Student: The binder covers a patch of strands and acid-rich loops on a SnoaL-like domain-containing protein from Haladaptatus.

The target is: MDSEAVVRAYYDSIDAHDYETFAGLFTPDVVHERPDRTIEGRDTLVSFMRDDRPNKETSHELSRVEENEESTVAEGHLLDADGEEMFAFEDDFTVVDGRIARIRTRTR

The starting minibinder, 86 residues long, is: SKEELKALIKRLMEKGYEMFKDAITDPELKKALAELGELGKEFQNANDAMKEKVAKIQEKFIENLGYEIAAYFQHVYNLLMELAKM

Predicted complex (target, then binder):
Amino acid sequence: MDSEAVVRAYYDSIDAHDYETFAGLFTPDVVHERPDRTIEGRDTLVSFMRDDRPNKETSHELSRVEENEESTVAEGHLLDADGEEMFAFEDDFTVVDGRIARIRTRTR
Amino acid sequence: SKEELKALIKRLMEKGYEMFKDAITDPELKKALAELGELGKEFQNANDAMKEKVAKIQEKFIENLGYEIAAYFQHVYNLLMELAKM
Repeated sequence: MDSEAVVRAYYDSIDAHDYETFAGLFTPDVVHERPDRTIEGRDTLVSFMRDDRPNKETSHELSRVEENEESTVAEGHLLDADGEEMFAFEDDFTVVDGRIARIRTRTR
Repeated sequence: SKEELKALIKRLMEKGYEMFKDAITDPELKKALAELGELGKEFQNANDAMKEKVAKIQEKFIENLGYEIAAYFQHVYNLLMELAKM
């Protein structure tokens, strides 16, 4: 799966609450670096996104997906259940052999 | 427009408590969020006290309750700054 396709599937699976598809997108030792914590390992990341997000009724509206030599960058807005912007984000993905090995998240 | 921005800020401040209350276990943080929600109901214009309260809550959330809540109130803070410039 090419890098842009796997990155779009990351957001789509989260928004659809399809955590089986979501789990298949990652290397087993994936690392998600975010401003408040670092999440290590596929099982921990899946469990966090399924169970521990403070608001799970959200959707990702992507503004840009750009594939570079060493990473794929996605920018967008997180929307609440009413479609109203909660905040803007930027995610930097490292994709290895069609699977996400690292995510670095920051607010915009 | 200025009126659209005010309406947006008001909605976001009012929604914040209901959206995040179940994710917060710290009683002081929960109370602070509820107070900000009440201020949203009465929101007319940005002022320095309102901006300071939002900033303090945003900082507290990044340290204690995680990125999503902090990013939400950073967004509210940024909107208050835009309104103050208008």

How do they meet?

Tutor: The binder's first helix pairs K15 with target D80, D82 and E84, while its M19, F20 and A23 cover target P54, N55 and M86. Its fourth helix lays Y67 across the target's strands and sets E68, A71 and H75 around target F87. All structures and outcomes here are computed, so they are plausible predictions that no measurement has checked.

Student: What does Y67R/A71S do to the binder?

Tutor: It scores far below the start. Y67 covers target R34, P35, D36, F87, T105 and T107, and A71 touches F87 too. The new design has no reliable placement. Two polar replacements probably suit that ring poorly, though their effects can't be separated.

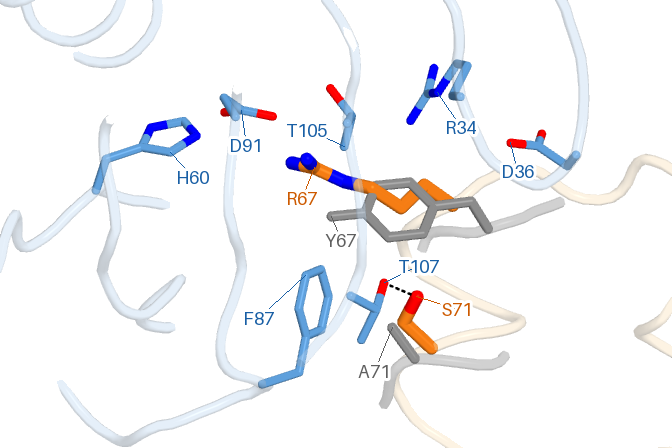
Y67R/A71S, old side chains gray and new ones orange, with target residues including R34, D36 and F87 in blue. Dashes in these pictures mark polar contacts in a single prediction; the description keeps to bonds found in a majority of the models.

Student: How about F20W/A71V?

Tutor: That is a large predicted loss. F20 originally rests on target P54 and M86, and A71 on target F87. Both swaps add bulk, and the binding position becomes uncertain, which suggests crowding at one site or both.

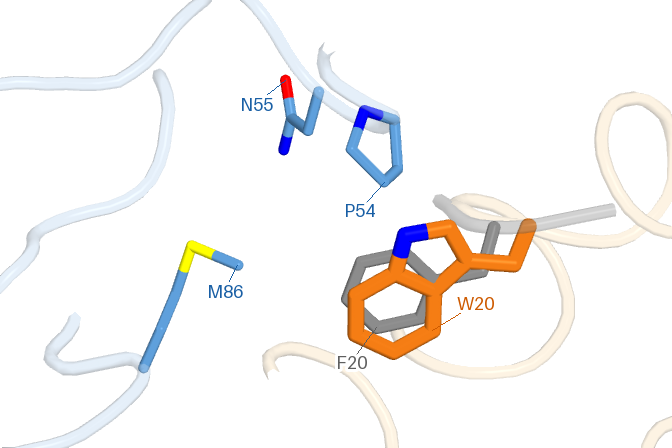
F20W beside target P54, N55 and M86.

Student: And I62M/Y72W?

Tutor: It ranks about level with the start, which stays the best design so far. Position 62, in the third helix, has no lasting target contact either way, and W72 meets target M86 as the tyrosine does. Binder H75 gains a hydrogen bond to the backbone of target E85, while binder L8 and L12 leave target E84.

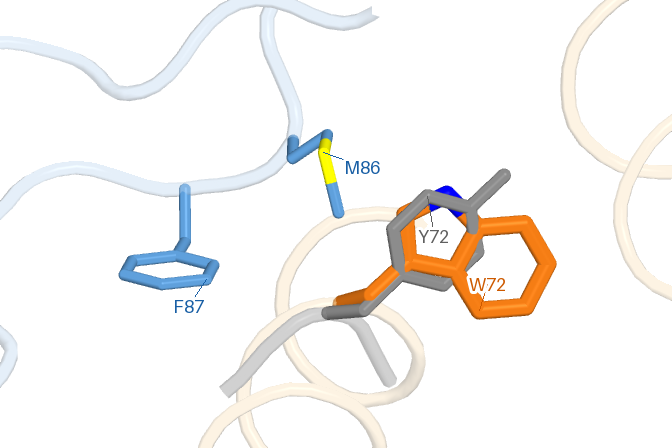
Y72W with target M86 and F87.

Student: What happens with Y67W/Y72D?

Tutor: The design ranks far lower, with no dependable pose. Tryptophan may not fit the broad site of Y67, and aspartate puts a charge where a ring lay on target M86, near acidic loops. Either could be responsible.

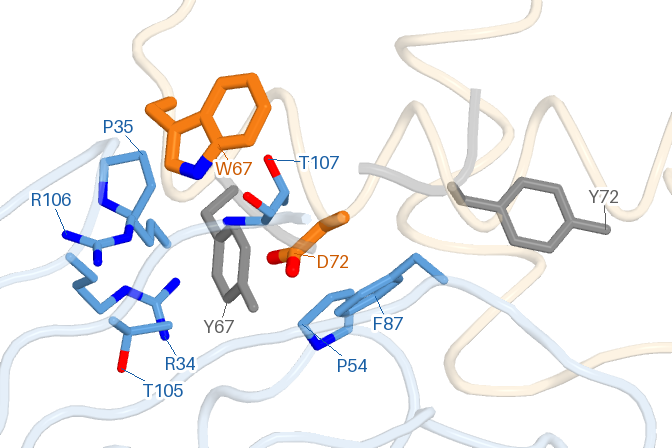
Y67W/Y72D overlaid on the earlier pose, near target R34, P54, F87 and T107.

Student: Where does K15R/A71Y land?

Tutor: Far below the start. The swaps alter the lysine that bridges the target's acidic loop and the alanine against target F87, and no clear docking emerges. Arginine keeps the charge but changes its shape, while tyrosine may need more room than position 71 offers.

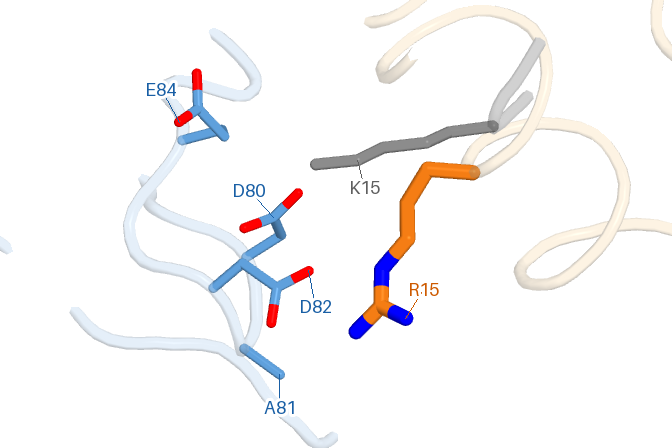
K15R near target D80, D82 and E84.

Student: What about L12V/K15R?

Tutor: The predicted loss is large. R15 keeps salt bridges to target D80 and D82 but not E84, and the shorter V12 leaves E84 and only grazes target E85. Binder L8 also loses E84, and binder E68 loses target F87. A looser hold around E84 may explain the drop.

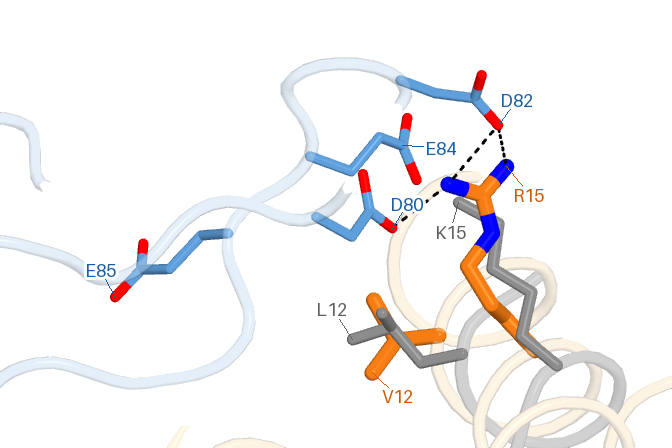
L12V/K15R with target D80, D82, E84 and E85.

Student: How does Y67F/I69L compare?

Tutor: It ranks lower than the start, for reasons the contacts don't reveal. F67 keeps the tyrosine's partners, including the backbone hydrogen bond to target D36, and L69 still touches target P54. The missing hydroxyl or the altered branching might matter.

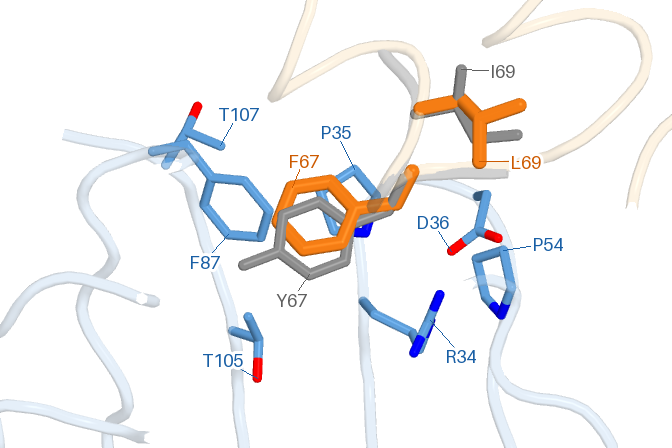
Y67F/I69L among target R34, D36, P54 and F87.

Student: What does L8K do alone?

Tutor: It leaves the ranking essentially unchanged and isn't kept. Leucine leans on target E84, whereas lysine hardly reaches it. A positive charge near an acid doesn't guarantee a salt bridge.

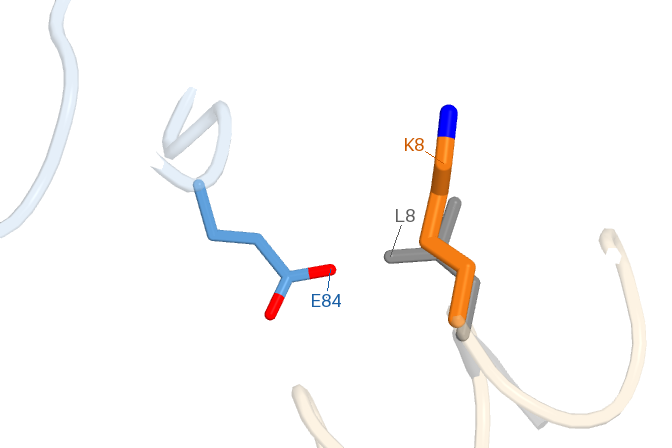
L8K beside target E84.

Student: And M19W/A23P?

Tutor: That scores far below the start. W19 keeps target M86 but loses N55, and P23 only brushes target P54. The binder shifts, losing its L8 and L12 contacts with target E84 and the backbone hydrogen bond between its Y67 and target D36. Proline may distort the first helix, though tryptophan's bulk could contribute.

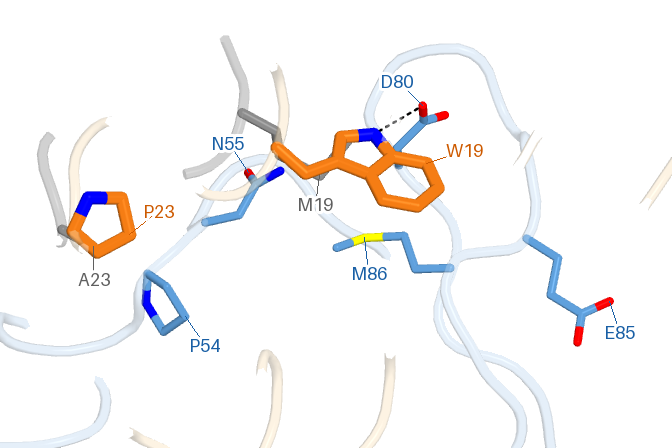
M19W/A23P near target P54, N55 and M86.

Student: What comes of H75V?

Tutor: A large predicted loss, traceable to a single swap. Histidine spans target E85, M86 and F87, but valine reaches only F87, and binder L8 also slips off target E84. This fourth-helix position seems to need more reach or polarity than valine has.

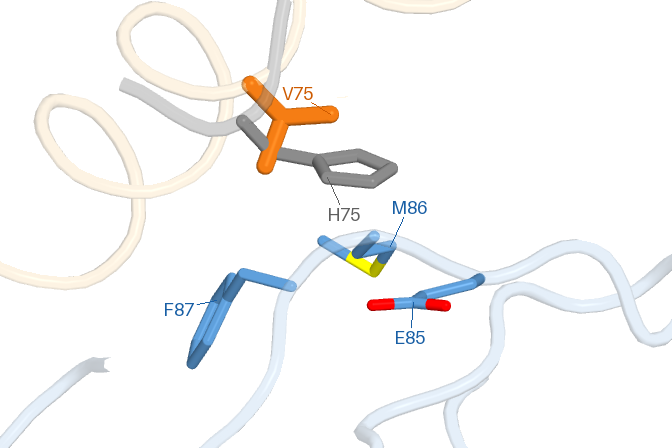
H75V with target E85, M86 and F87.

Student: How does M19Q fare?

Tutor: It roughly ties with the start, so methionine stays. Glutamine trades packing against target N55 and M86 for a hydrogen bond to N55, perhaps an even exchange.

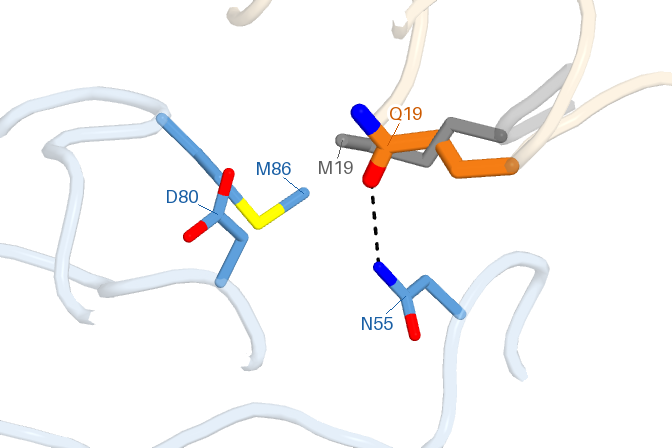
M19Q near target N55, D80 and M86.

Student: What about L65I/E68A?

Tutor: It ranks far lower, and the binder has no settled position. L65, in a loop, only skims target R37. Binder E68, despite lying near the like-charged target D36, forms a salt bridge with R34 and touches P54 and F87. Removing that side chain is the likelier cause, but the pair can't prove it.

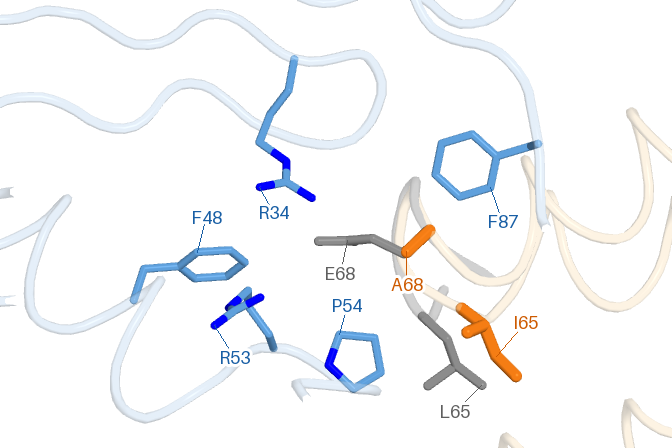
L65I/E68A with target R34, R53, P54 and F87.

Student: And R11H/H75F?

Tutor: This design scores far below the start and can't be placed with confidence. Mostly neutral histidine is a poor substitute for R11 in its salt bridge with target E84. Phenylalanine keeps a ring at 75 but offers nothing polar to target E85. Either may hurt.

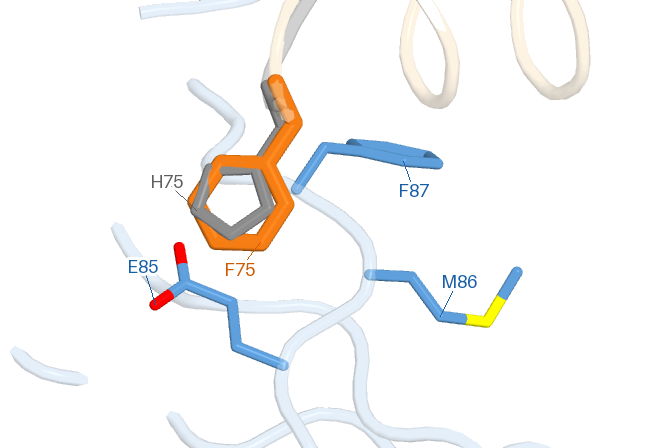
H75F overlaid on the earlier pose, beside target E85, M86 and F87.

Student: What does F20L/Y67E give?

Tutor: A large predicted loss, without a trustworthy pose. The binder gives up one ring against target P54 and M86 and another across the strands. Glutamate at 67 may also be repelled by target D36.

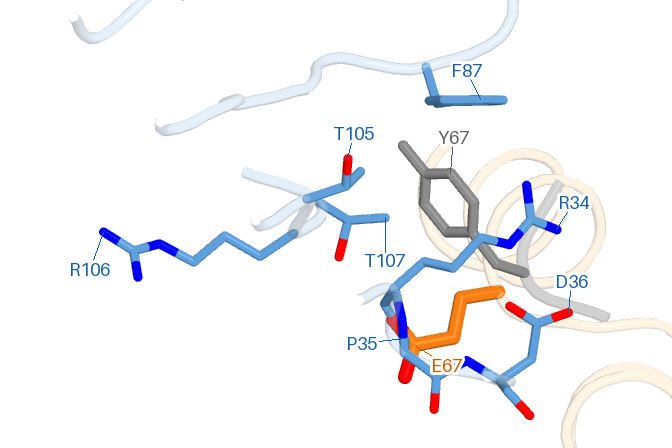
Y67E overlaid on the earlier pose, near target R34, D36, F87 and T107.

Student: How about G66P/H75R?

Tutor: It scores above the start and becomes the best design so far. In the binder's loop, glycine scarcely meets target D36 and R37, whereas proline rests on target P54 and may stiffen the turn. R75 gives up histidine's contacts with target M86 and F87, but adds a salt bridge to E85 and a hydrogen bond to its backbone. Either swap could supply the gain, and both carry forward.

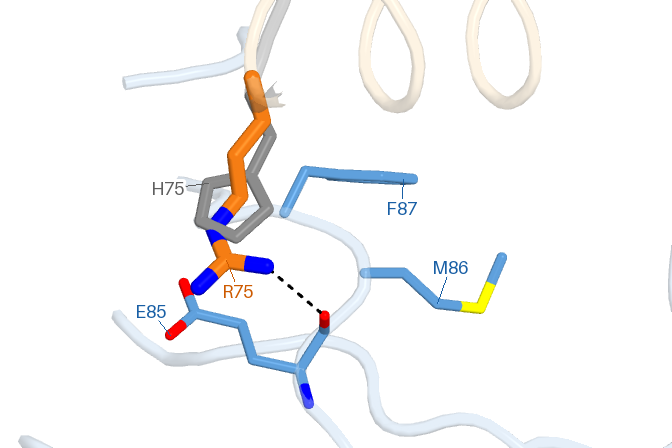
H75R beside target E85, M86 and F87.

Student: From there, what does K15R/P66T do?

Tutor: It ranks far lower than the best design so far, and its docking is uncertain. Threonine removes the proline lying on target P54, and arginine replaces the lysine among the target's acids. Every design with K15R falls sharply, which hints that lysine fits better, although that swap never appears alone.

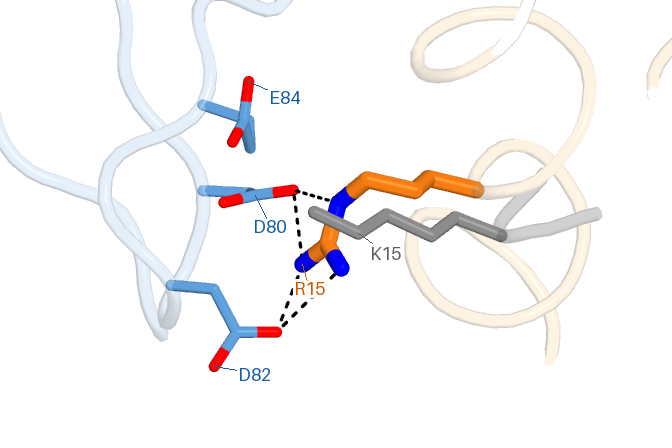
K15R with target D80, D82 and E84.

Student: And A23Y?

Tutor: There is no real predicted change, so it isn't adopted. Alanine touches only target P54, while tyrosine extends to R53 and N55 as well. Covering more of this loop isn't sufficient here.

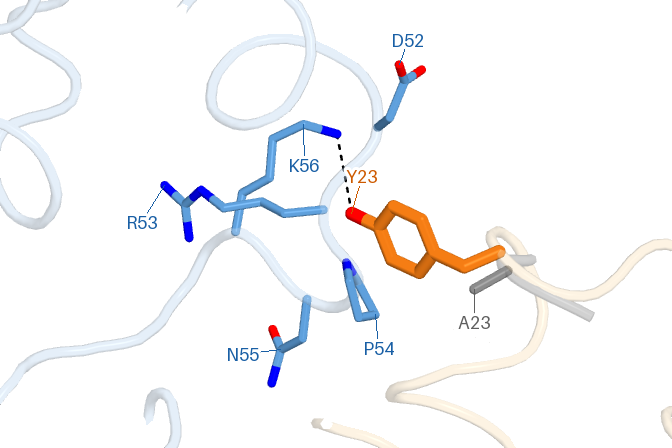
A23Y along target D52, R53, P54 and N55.

Student: What about K51I?

Tutor: That is a predicted gain, and it joins G66P/H75R in the best design so far. Neither residue at this third-helix position makes a lasting target contact, so the interface offers no explanation. An effect on the binder's own fold is possible.

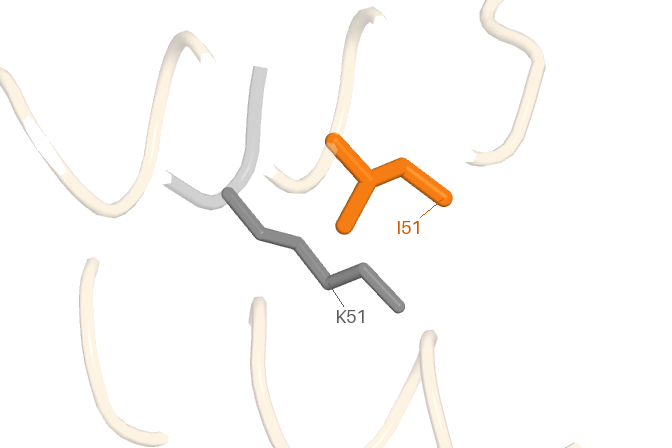
K51I, with the old binder overlaid on the new pose and no target residue near enough to draw.

Student: How does A23Y/Q58N do on that background?

Tutor: It ranks higher, and both swaps are kept. Where alanine meets only target P54, Y23 lies against R53 and P54 and hydrogen-bonds to the backbone of target D52. Position 58, in the third helix, has no steady target contact before or after. That hydrogen bond is absent from the earlier A23Y design and may help, but Q58N and the presence of I51 could also matter.

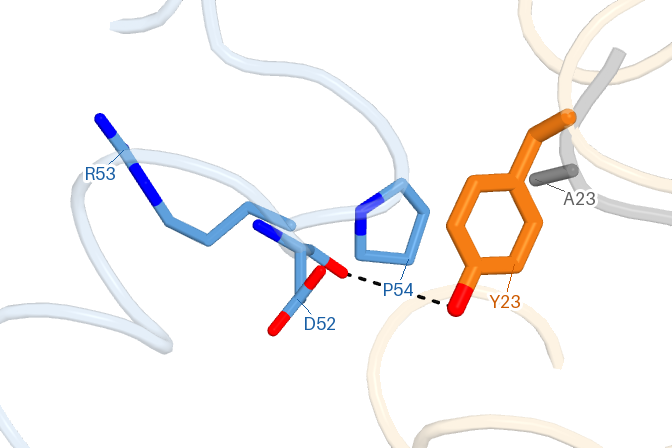
A23Y with target D52, R53 and P54.

Student: Which design is best overall?

Tutor: The one carrying A23Y/K51I/Q58N/G66P/H75R, which scores far above the start and has a confidently predicted interface.

Its sequence is: SKEELKALIKRLMEKGYEMFKDYITDPELKKALAELGELGKEFQNANDAMIEKVAKINEKFIENLPYEIAAYFQRVYNLLMELAKM

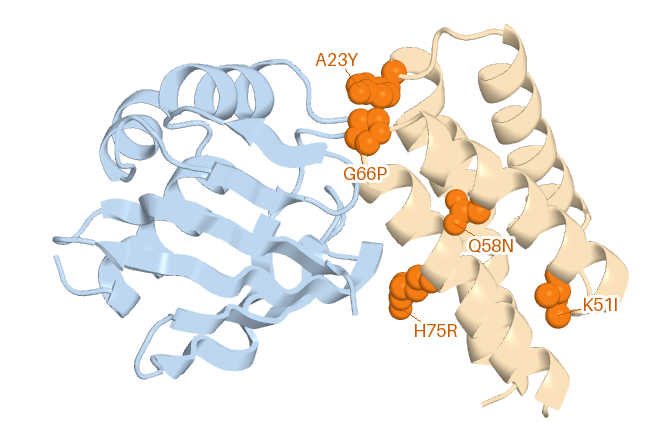
The final complex, with the target pale blue, the binder pale orange and side chains that differ from the start as orange spheres.

Student: So what does this target want from a binder?

Tutor: The predictions favor positive side chains along its acidic loop: binder K15 against target D80, D82 and E84, binder R11 against E84, and binder R75 against E85. Over the strands, they favor tyrosine at binder position 67, glutamate at 68 to pair with target R34, and a small alanine at 71 against target F87.

The preferred binder also surrounds target P54 with F20, Y23, P66 and I69, providing largely nonpolar cover plus a hydrogen bond to the target's backbone. Near target M86 there is some latitude, since designs with glutamine at binder position 19 or tryptophan at 72 hold their rank.

The clearest thing to avoid is valine at 75. On the weaker evidence of paired swaps, the predictions also disfavor replacing binder K15, F20 or Y67, enlarging A71, trimming E68, putting aspartate at 72 or placing proline at 23 in the first helix.